The target is a head-tail adaptor protein from Eubacteriales, or possibly one domain of it: MAISTISVSIGQLNTPIEIQRFEKQIDDYGFDKSVWKTIARPRCKVDFDDRLIRQILREDGVDTTSVKLFTMRYIANITTKDRIYYKGKEFEIYSIQNINENNRFMRLWGREIEPTS

The starting binder is a nanobody (VHH) of 119 residues: QVKLQESGGGLVQPGESLTLSCAVSVRSIIFKTMGWYRQAPGKQREMVASILLFGESKYLDSVKGRFTVSRDNTKNTVKLQMNSLKPEDTAIYYCNAESSRNLVSYNYWGQGTQVTVSS

The two are predicted to dock like this:
Amino acid sequence: MAISTISVSIGQLNTPIEIQRFEKQIDDYGFDKSVWKTIARPRCKVDFDDRLIRQILREDGVDTTSVKLFTMRYIANITTKDRIYYKGKEFEIYSIQNINENNRFMRLWGREIEPTS
Amino acid sequence: QVKLQESGGGLVQPGESLTLSCAVSVRSIIFKTMGWYRQAPGKQREMVASILLFGESKYLDSVKGRFTVSRDNTKNTVKLQMNSLKPEDTAIYYCNAESSRNLVSYNYWGQGTQVTVSS
């Protein structure tokens, strides 16, 4: 894509978050011991400018106020089945971007899990 | 009601190209993953291509280099460009979209479009 090299300012990667993975565990007696386990605690930049996110999604009636963009150093093996814990809230990972495809920095697109569940 | 509607299927000769398109009837849902599955007679449905909200795609090994999936988030559509078609690509192709809400995944399927590559 012709938008040039995306530049990441390391000095802005100062917000701690947790990346969590669901570990399904059923013991020998059939009891569910599944847990969300923290697999990384990166420092990141968190962007939550709703206007920018709405421009990208370009959908009338879509609730984007719960969408945040987390920029961090690259971590292998994060998938969209993992989740983000940030400031007491959980976020589903909707997309993962390897910035400039060079395994140095990445962005996670997260949507806040709604508290009414 | 979420409806997925495929278009672009048909009958072609080996080596020709087709573009499948899928439109989604609602605009209020952010789909985590969109993609294409296919099912030939007597076989199990298989994933052909999938694409995340912002561009990472995955492909069935037998179609890599020939098929390209893309999505237009402003139109909430997903397309499959199928080049160098072979008789073994003959199948019903289904559009799929996956959303999540509160850690629950919802999968939506189109009714399918027939692609036939004659020998």

The site centres on a target strand that includes Glu92, Tyr94 and Ser95, flanked by helical and loop residues. From the binder's CDR1, Ile30 and Lys32 rest against target Tyr94. In CDR2, Phe54 lies against target Ile56 and Trp109 and hydrogen-bonds through its backbone to Ser95, while CDR3 gathers around target Glu92 and reaches Trp36, Ile113 and Glu114. Numbering is sequential along each chain and follows no antibody scheme. Nothing here is measured experimentally: all structures and effects on binding are a model's predictions.

The first candidate, Ile29Asn + Phe54Met + Ser100Arg, ranks worse than the starting binder. It cannot be placed reliably on the target, so its contacts are unknown. Losing the aromatic ring beside target Trp109 or the hydroxyl beside target Glu92 could be costly, but the mutations cannot be judged separately.

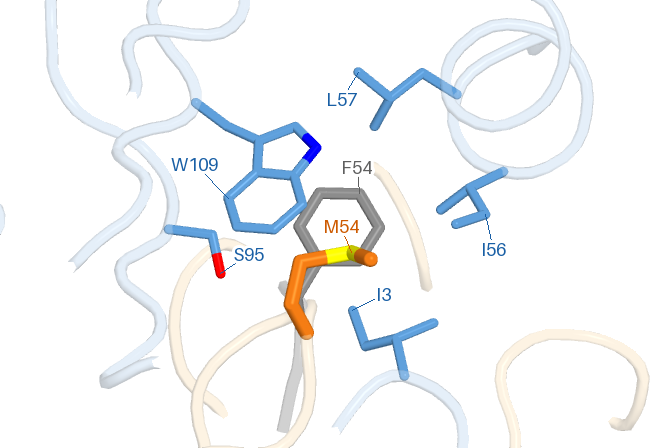
Phe54Met is shown near target Ile56, Ser95 and Trp109, with the old side chain gray, the new one orange and target residues blue. Throughout, dashed lines are the polar contacts of just the one model drawn; the discussion ignores those that don't recur across predictions.

Leu53Lys weakens the modelled interaction. The CDR2 leucine only grazes target Tyr94 and Ser95, yet the lysine variant has no dependable pose. A charge may be hard to accommodate so near the central strand.

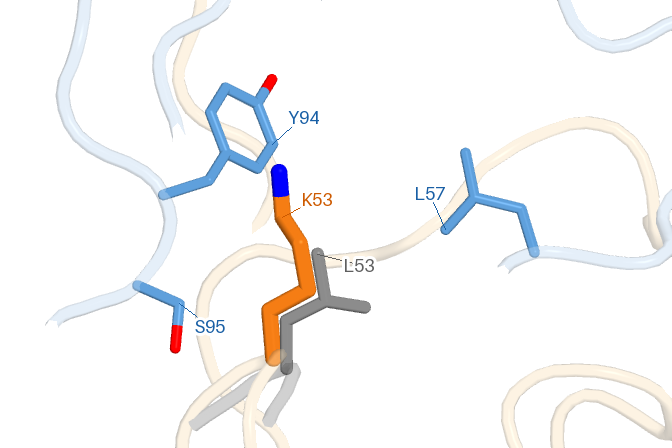
Leu53Lys is overlaid on the earlier pose beside target Leu57, Tyr94 and Ser95.

Arg27Ile also ranks worse, and its placement is uncertain. The CDR1 arginine lies at the fringe of target Glu59, Asp60 and Val62, where a positive charge may complement the acidic loop even without close contact.

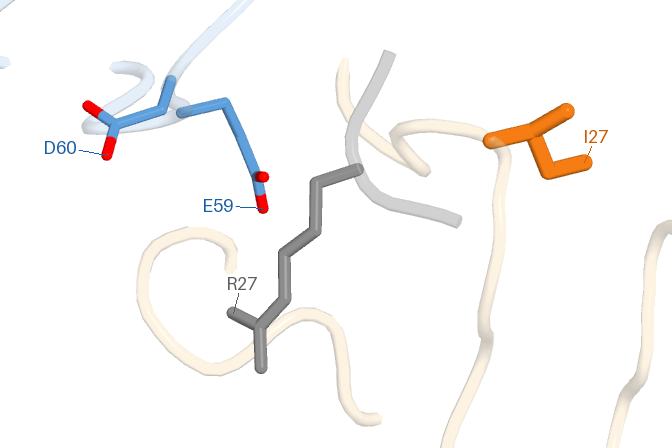
Arg27Ile is overlaid on the earlier pose near target Glu59 and Asp60.

With Lys32Pro + Glu56Asp, the modelled interaction gets weaker and no clear pose emerges. Binder Lys32 hydrogen-bonds to the backbone of target Thr80, whereas binder Glu56 merely brushes target Ile96. Proline cannot supply that bond and may distort CDR1, although its effect is not isolated.

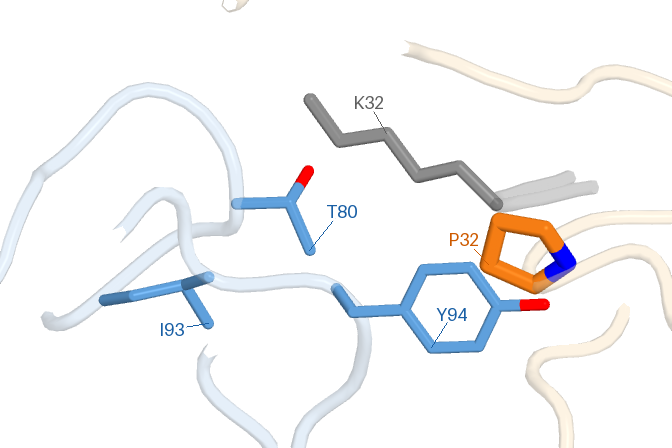
Lys32Pro is shown with target Thr80, Ile93 and Tyr94.

Arg27Lys + Ser105Tyr ranks better and becomes the running best. Binder Lys27 keeps the positive charge but holds no lasting contact. In CDR3, Tyr105 reaches where serine does not, lying against target Lys81 and hydrogen-bonding to the backbone of target Thr80. Binder Lys32 also gains a salt bridge to target Glu92 and a hydrogen bond to the backbone of target Ile93. The tyrosine is a plausible contributor, but neither mutation is tested alone.

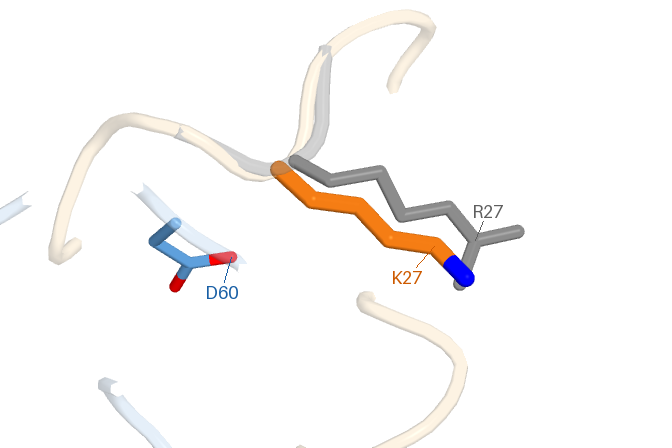
Arg27Lys is shown near target Asp60, with the old binder laid onto the new pose.

Leu52Ile + Ser100Phe ranks far worse than this running best and cannot be docked convincingly. Binder Leu52 has only marginal contacts, while Ser100 hydrogen-bonds to target Glu92. A phenyl ring would remove the hydroxyl and might crowd the carboxylate, though the isoleucine may share the cost.

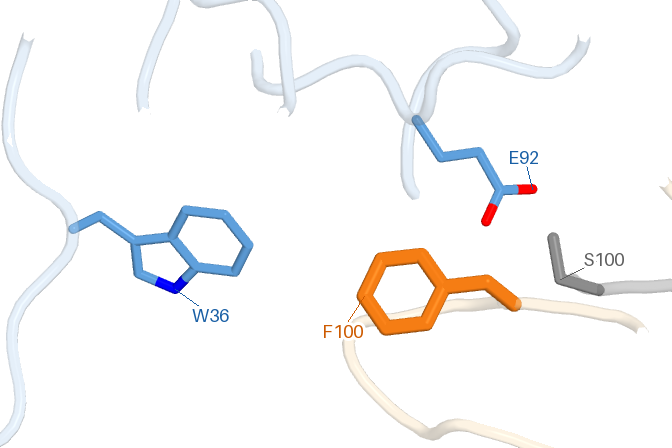
Ser100Phe is shown with target Trp36 and Glu92.

Ser28Thr makes the modelled interaction far stronger and is carried forward. This CDR1 residue trades contact with target Asp60 for contact with Arg58. Binder Ile30 moves from target Leu57 to Gln55, binder Phe54 moves from target Ile56 to Arg51, and binder Leu103 gains target Arg83. The added methyl group seems to reseat the binder against the helix, an effect reaching well beyond its own neighbours.

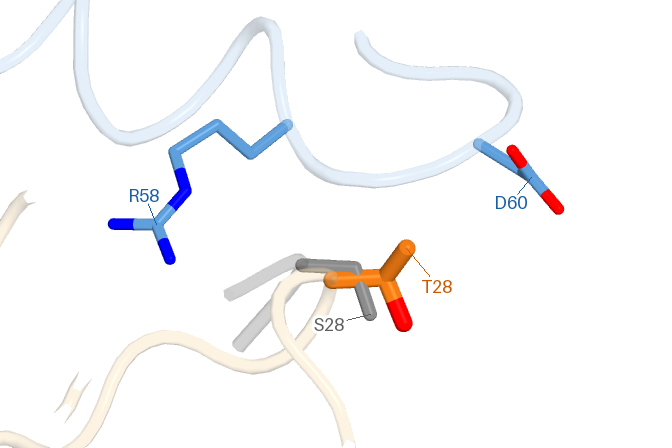
Ser28Thr is shown with target Arg58 and Asp60.

Lys32Tyr + Glu98Leu + Tyr105Phe ranks far worse, with no trustworthy pose. The mutations remove the charges that pair binder Lys32 with target Glu92 and binder Glu98 with target Lys81, along with the tyrosine hydroxyl directed at target Thr80. This combined loss of polar partners probably explains the result.

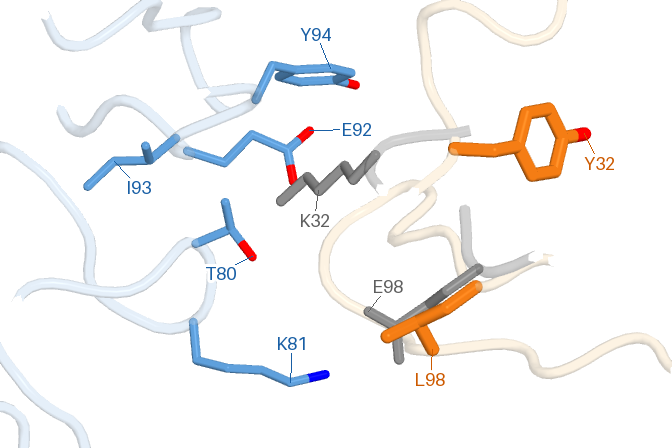
Lys32Tyr + Glu98Leu is overlaid on the earlier pose near target Thr80, Lys81, Glu92 and Tyr94.

Ile30Val + Ser100Thr + Asn102Arg ranks worse. The shorter Val30 no longer reaches target Glu59, and Thr100 keeps the hydrogen bond to target Glu92 but loses the backbone bond to target Tyr94. Arg102 forms a salt bridge with target Glu114, yet both it and binder Leu103 lose their backbone bonds to target Glu92. The new charge pair apparently cannot offset a looser fit along the strand.

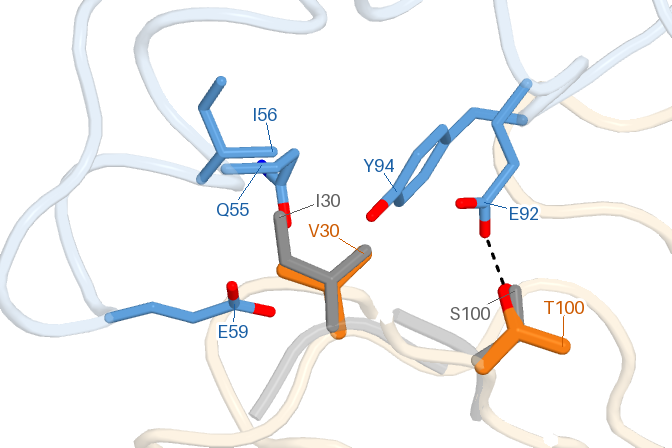
Ile30Val + Ser100Thr is shown with target Gln55, Glu59, Glu92 and Tyr94.

For Thr28Ile + Ser100Asn + Arg101Thr, the modelled interaction is far weaker and the pose unresolved. Removing binder Arg101 might relieve repulsion from target Arg111. Any such benefit seems outweighed, perhaps by disturbing binder Thr28 against target Arg58 or binder Ser100 against target Glu92 and Tyr94.

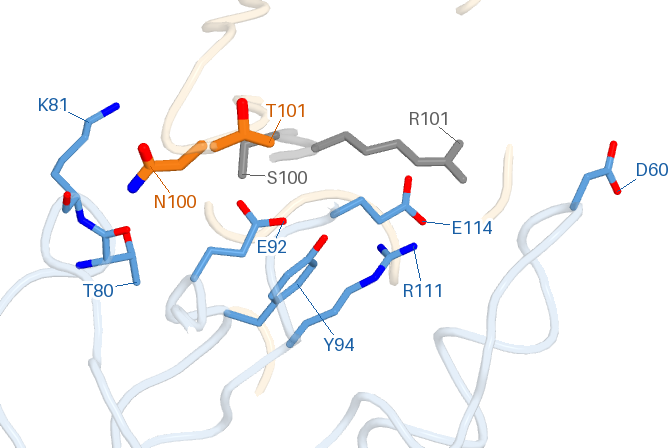
Ser100Asn + Arg101Thr is overlaid on the earlier pose near target Glu92, Tyr94, Arg111 and Glu114.

Glu56Asp alone ranks worse. Like glutamate, the CDR2 aspartate rests on target Gln97 and hydrogen-bonds to the backbone of target Asn98, so the local contacts do not explain the result. Farther away, binder framework residue Thr74 loses its backbone bond to target Arg58.

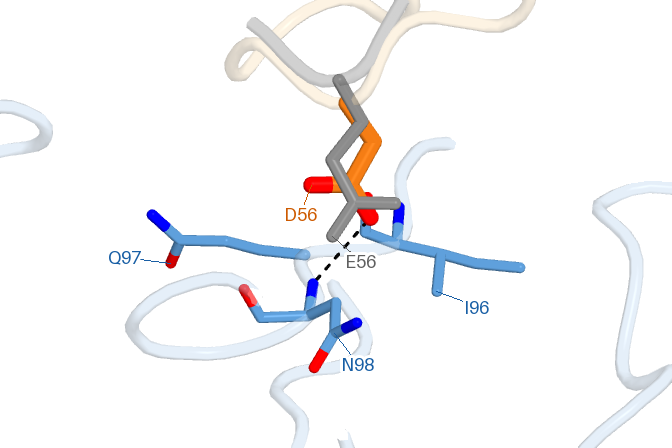
Glu56Asp is shown with target Ile96, Gln97 and Asn98.

Thr28Tyr + Glu56Ser ranks far worse, and the pose shifts. Tyr28 leaves target Arg58 and only skims Val62, while Ser56 gives up target Gln97 and Asn98. Binder Ile30 slips from target Gln55 and Glu59 back to Leu57, and binder Phe54 loses target Arg51. Excess bulk at position 28, insufficient reach at position 56, or both could be responsible.

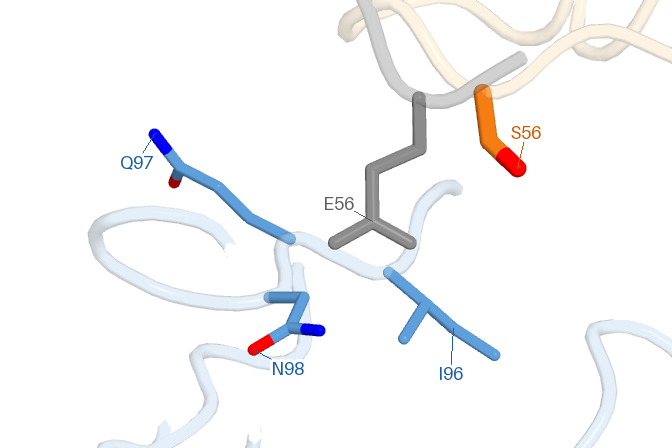
Glu56Ser is shown with target Ile96, Gln97 and Asn98.

Glu56Asp + Leu103Phe + Tyr106His strengthens the modelled interaction, and all three mutations enter the running best. Phe103 retains the leucine's contacts with target Trp36, Arg83, Glu92 and Ile113 and extends to Lys81 and Asp82. Asp56 adds a backbone-to-backbone hydrogen bond with target Ile96, and the backbone of binder Gly55 bonds to target Ser95. Position 106 makes no stable contact before or after, and binder Tyr105 loosens its hold on target Thr80 and Lys81. Since Glu56Asp alone ranks worse, fuller packing by the phenyl ring is an attractive explanation, though the mutations may act together.

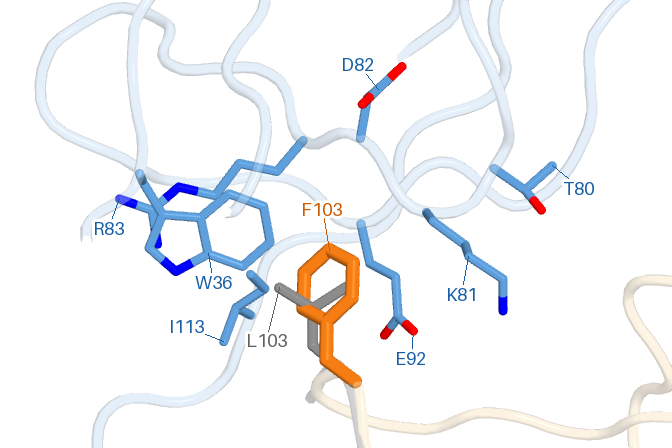
Leu103Phe is shown among target Trp36, Lys81, Asp82, Arg83, Glu92 and Ile113.

Leu53Val ranks far worse. The leucine lightly touches target Leu52, Gln55, Tyr94 and Ser95, whereas valine settles on Tyr94. Meanwhile binder Thr28 loses target Arg58, and binder Ile30 loses target Gln55 and Glu59. Together with the lysine result, this suggests that leucine serves as a nonpolar spacer between helix and strand.

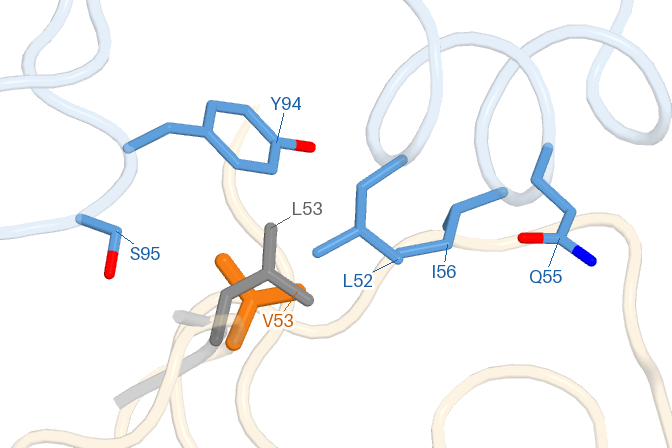
Leu53Val is shown with target Leu52, Gln55, Tyr94 and Ser95.

With Thr28Arg, the modelled interaction gets weaker. Threonine sits against target Arg58, Glu59 and Asp60, but arginine makes only glancing contact with Asp60 and Gly61, and binder Arg101 loses a salt bridge to target Asp63. A compact fit appears to matter more here than a charge opposite to the loop's.

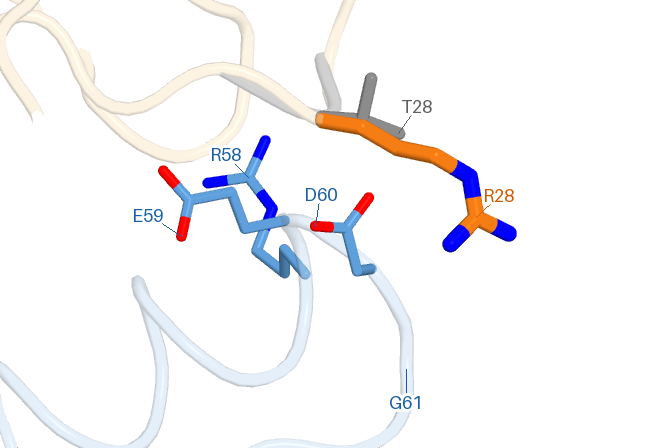
Thr28Arg is shown with target Arg58, Glu59, Asp60 and Gly61.

Thr28Ile + Leu52Phe ranks far worse. Phe52 meets target Thr80 and Ile96 just as leucine does, but Ile28 has no stable partner. Although binder Ile29, Lys32 and Phe54 gain contacts, binder Ile30 loses target Gln55, Glu59 and Tyr94. The pattern hints that isoleucine's branching cannot substitute for threonine's small size and hydroxyl, though the phenylalanine could also displace CDR1.

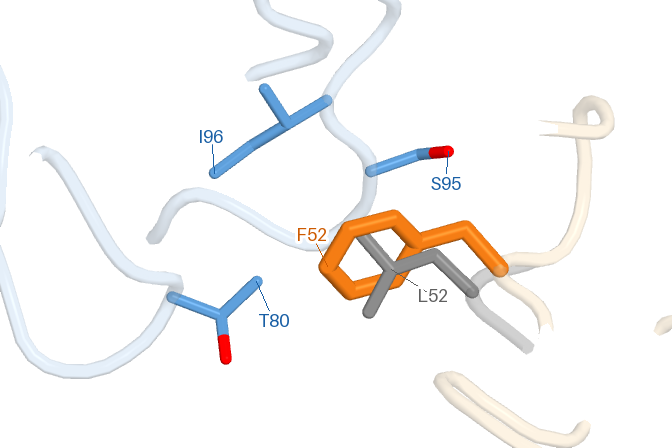
Leu52Phe is shown with target Thr80, Ser95 and Ile96.

Asp56Met ranks worse. Methionine leans on target Ile96 but forfeits the hydrogen bonds to the backbone of target Ile96 and Asn98. The links from binder Gly55 to target Ser95 and from binder Arg101 to target Asp63 also disappear. An acidic side chain probably holds this CDR2 turn against the strand better than a nonpolar one.

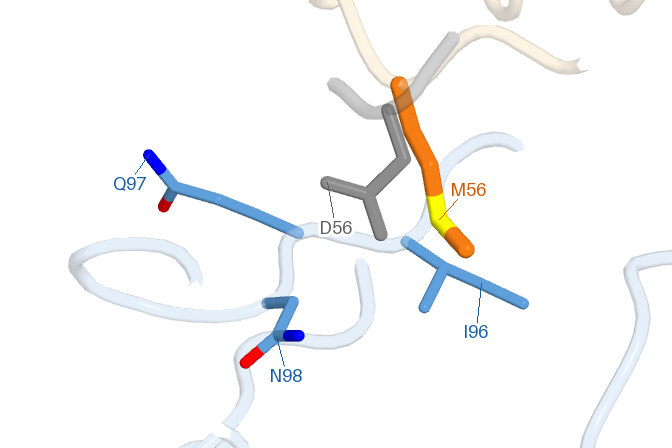
Asp56Met is shown with target Ile96, Gln97 and Asn98.

Tyr105Asn leaves the modelled interaction far weaker. The tyrosine now only borders target Thr80 and Lys81, and asparagine makes no persistent contact, a local difference that hardly explains so large an effect. Binder Thr28 loses target Arg58 and Asp60, binder Ile30 loses target Gln55, and binder Asn73 meets target Ile56, suggesting that the ring helps orient the whole nanobody.

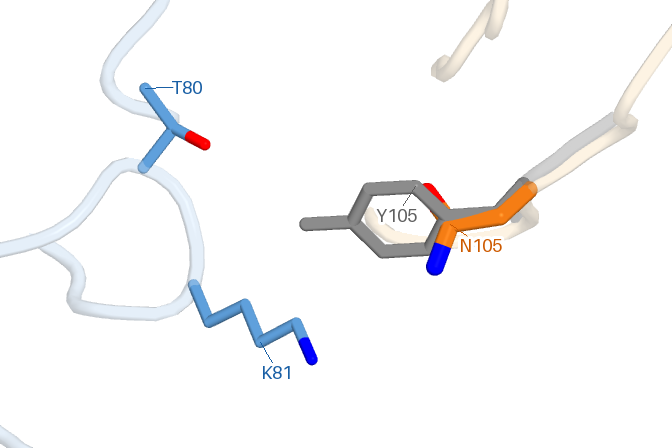
Tyr105Asn is shown with target Thr80 and Lys81.

Asn102His leaves the ranking essentially unchanged and is not adopted. Histidine keeps the backbone bond to target Glu92 and the contact with Ile113, and rests against target Glu114 instead of hydrogen-bonding to it. Binder Lys32 loses its bond to target Thr80. The backbone interaction at position 102 may matter more than the exact side chain.

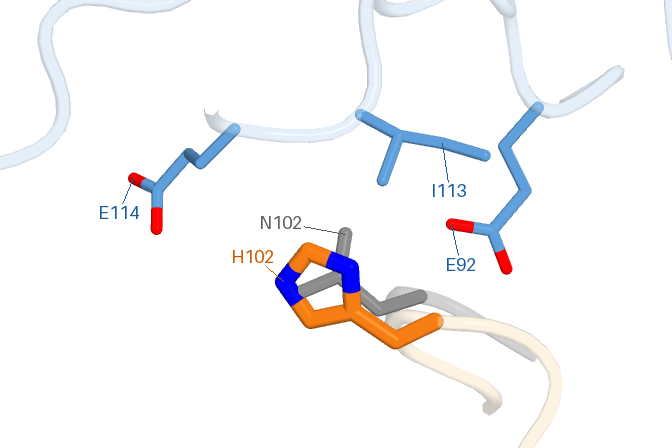
Asn102His is shown with target Glu92, Ile113 and Glu114.

The best design overall carries Arg27Lys + Ser28Thr + Glu56Asp + Leu103Phe + Ser105Tyr + Tyr106His. It ranks far better than the starting binder, and its interface is predicted with confidence. Its sequence is: QVKLQESGGGLVQPGESLTLSCAVSVKTIIFKTMGWYRQAPGKQREMVASILLFGDSKYLDSVKGRFTVSRDNTKNTVKLQMNSLKPEDTAIYYCNAESSRNFVYHNYWGQGTQVTVSS

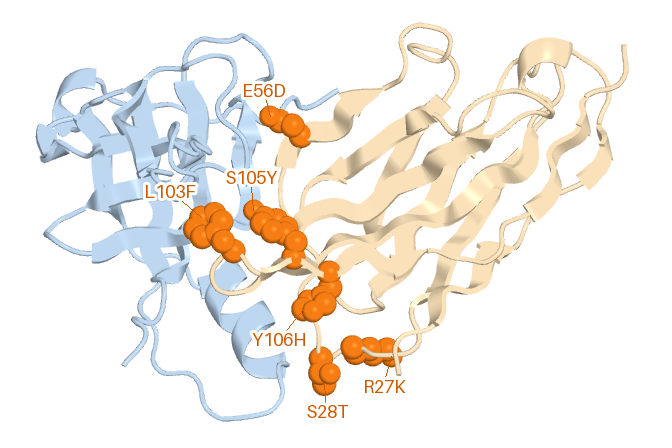
The final complex is shown with the target pale blue, the binder pale orange and the side chains that differ from the start as orange spheres.

The predictions favour a binder that hydrogen-bonds along the target strand from Glu92 to Asn98 and packs closely on either side. Binder positions 54 to 56, 100, 102 and 103 provide the backbone bonds. They are supported by a small hydroxyl side chain at 100 and a lysine at 32, both facing target Glu92, and by an acidic residue at 56, where aspartate is preferred only alongside other mutations. Position 102 accepts asparagine or histidine. Against the target helix and its adjoining loop, the favoured binder residues are a compact threonine at 28 and nonpolar Ile30, Leu53 and Phe54. On the other side, they are phenylalanine at 103, beside target Trp36, and tyrosine at 105.

The predictions argue against larger side chains at binder position 28, lysine or valine at 53, methionine at 56, and combinations that replace Lys32 or Ser100. They also discourage treating lightly contacting residues as free to vary, since removing the positive charge at 27, the leucine at 53 or the tyrosine at 105 each weakens the modelled interaction.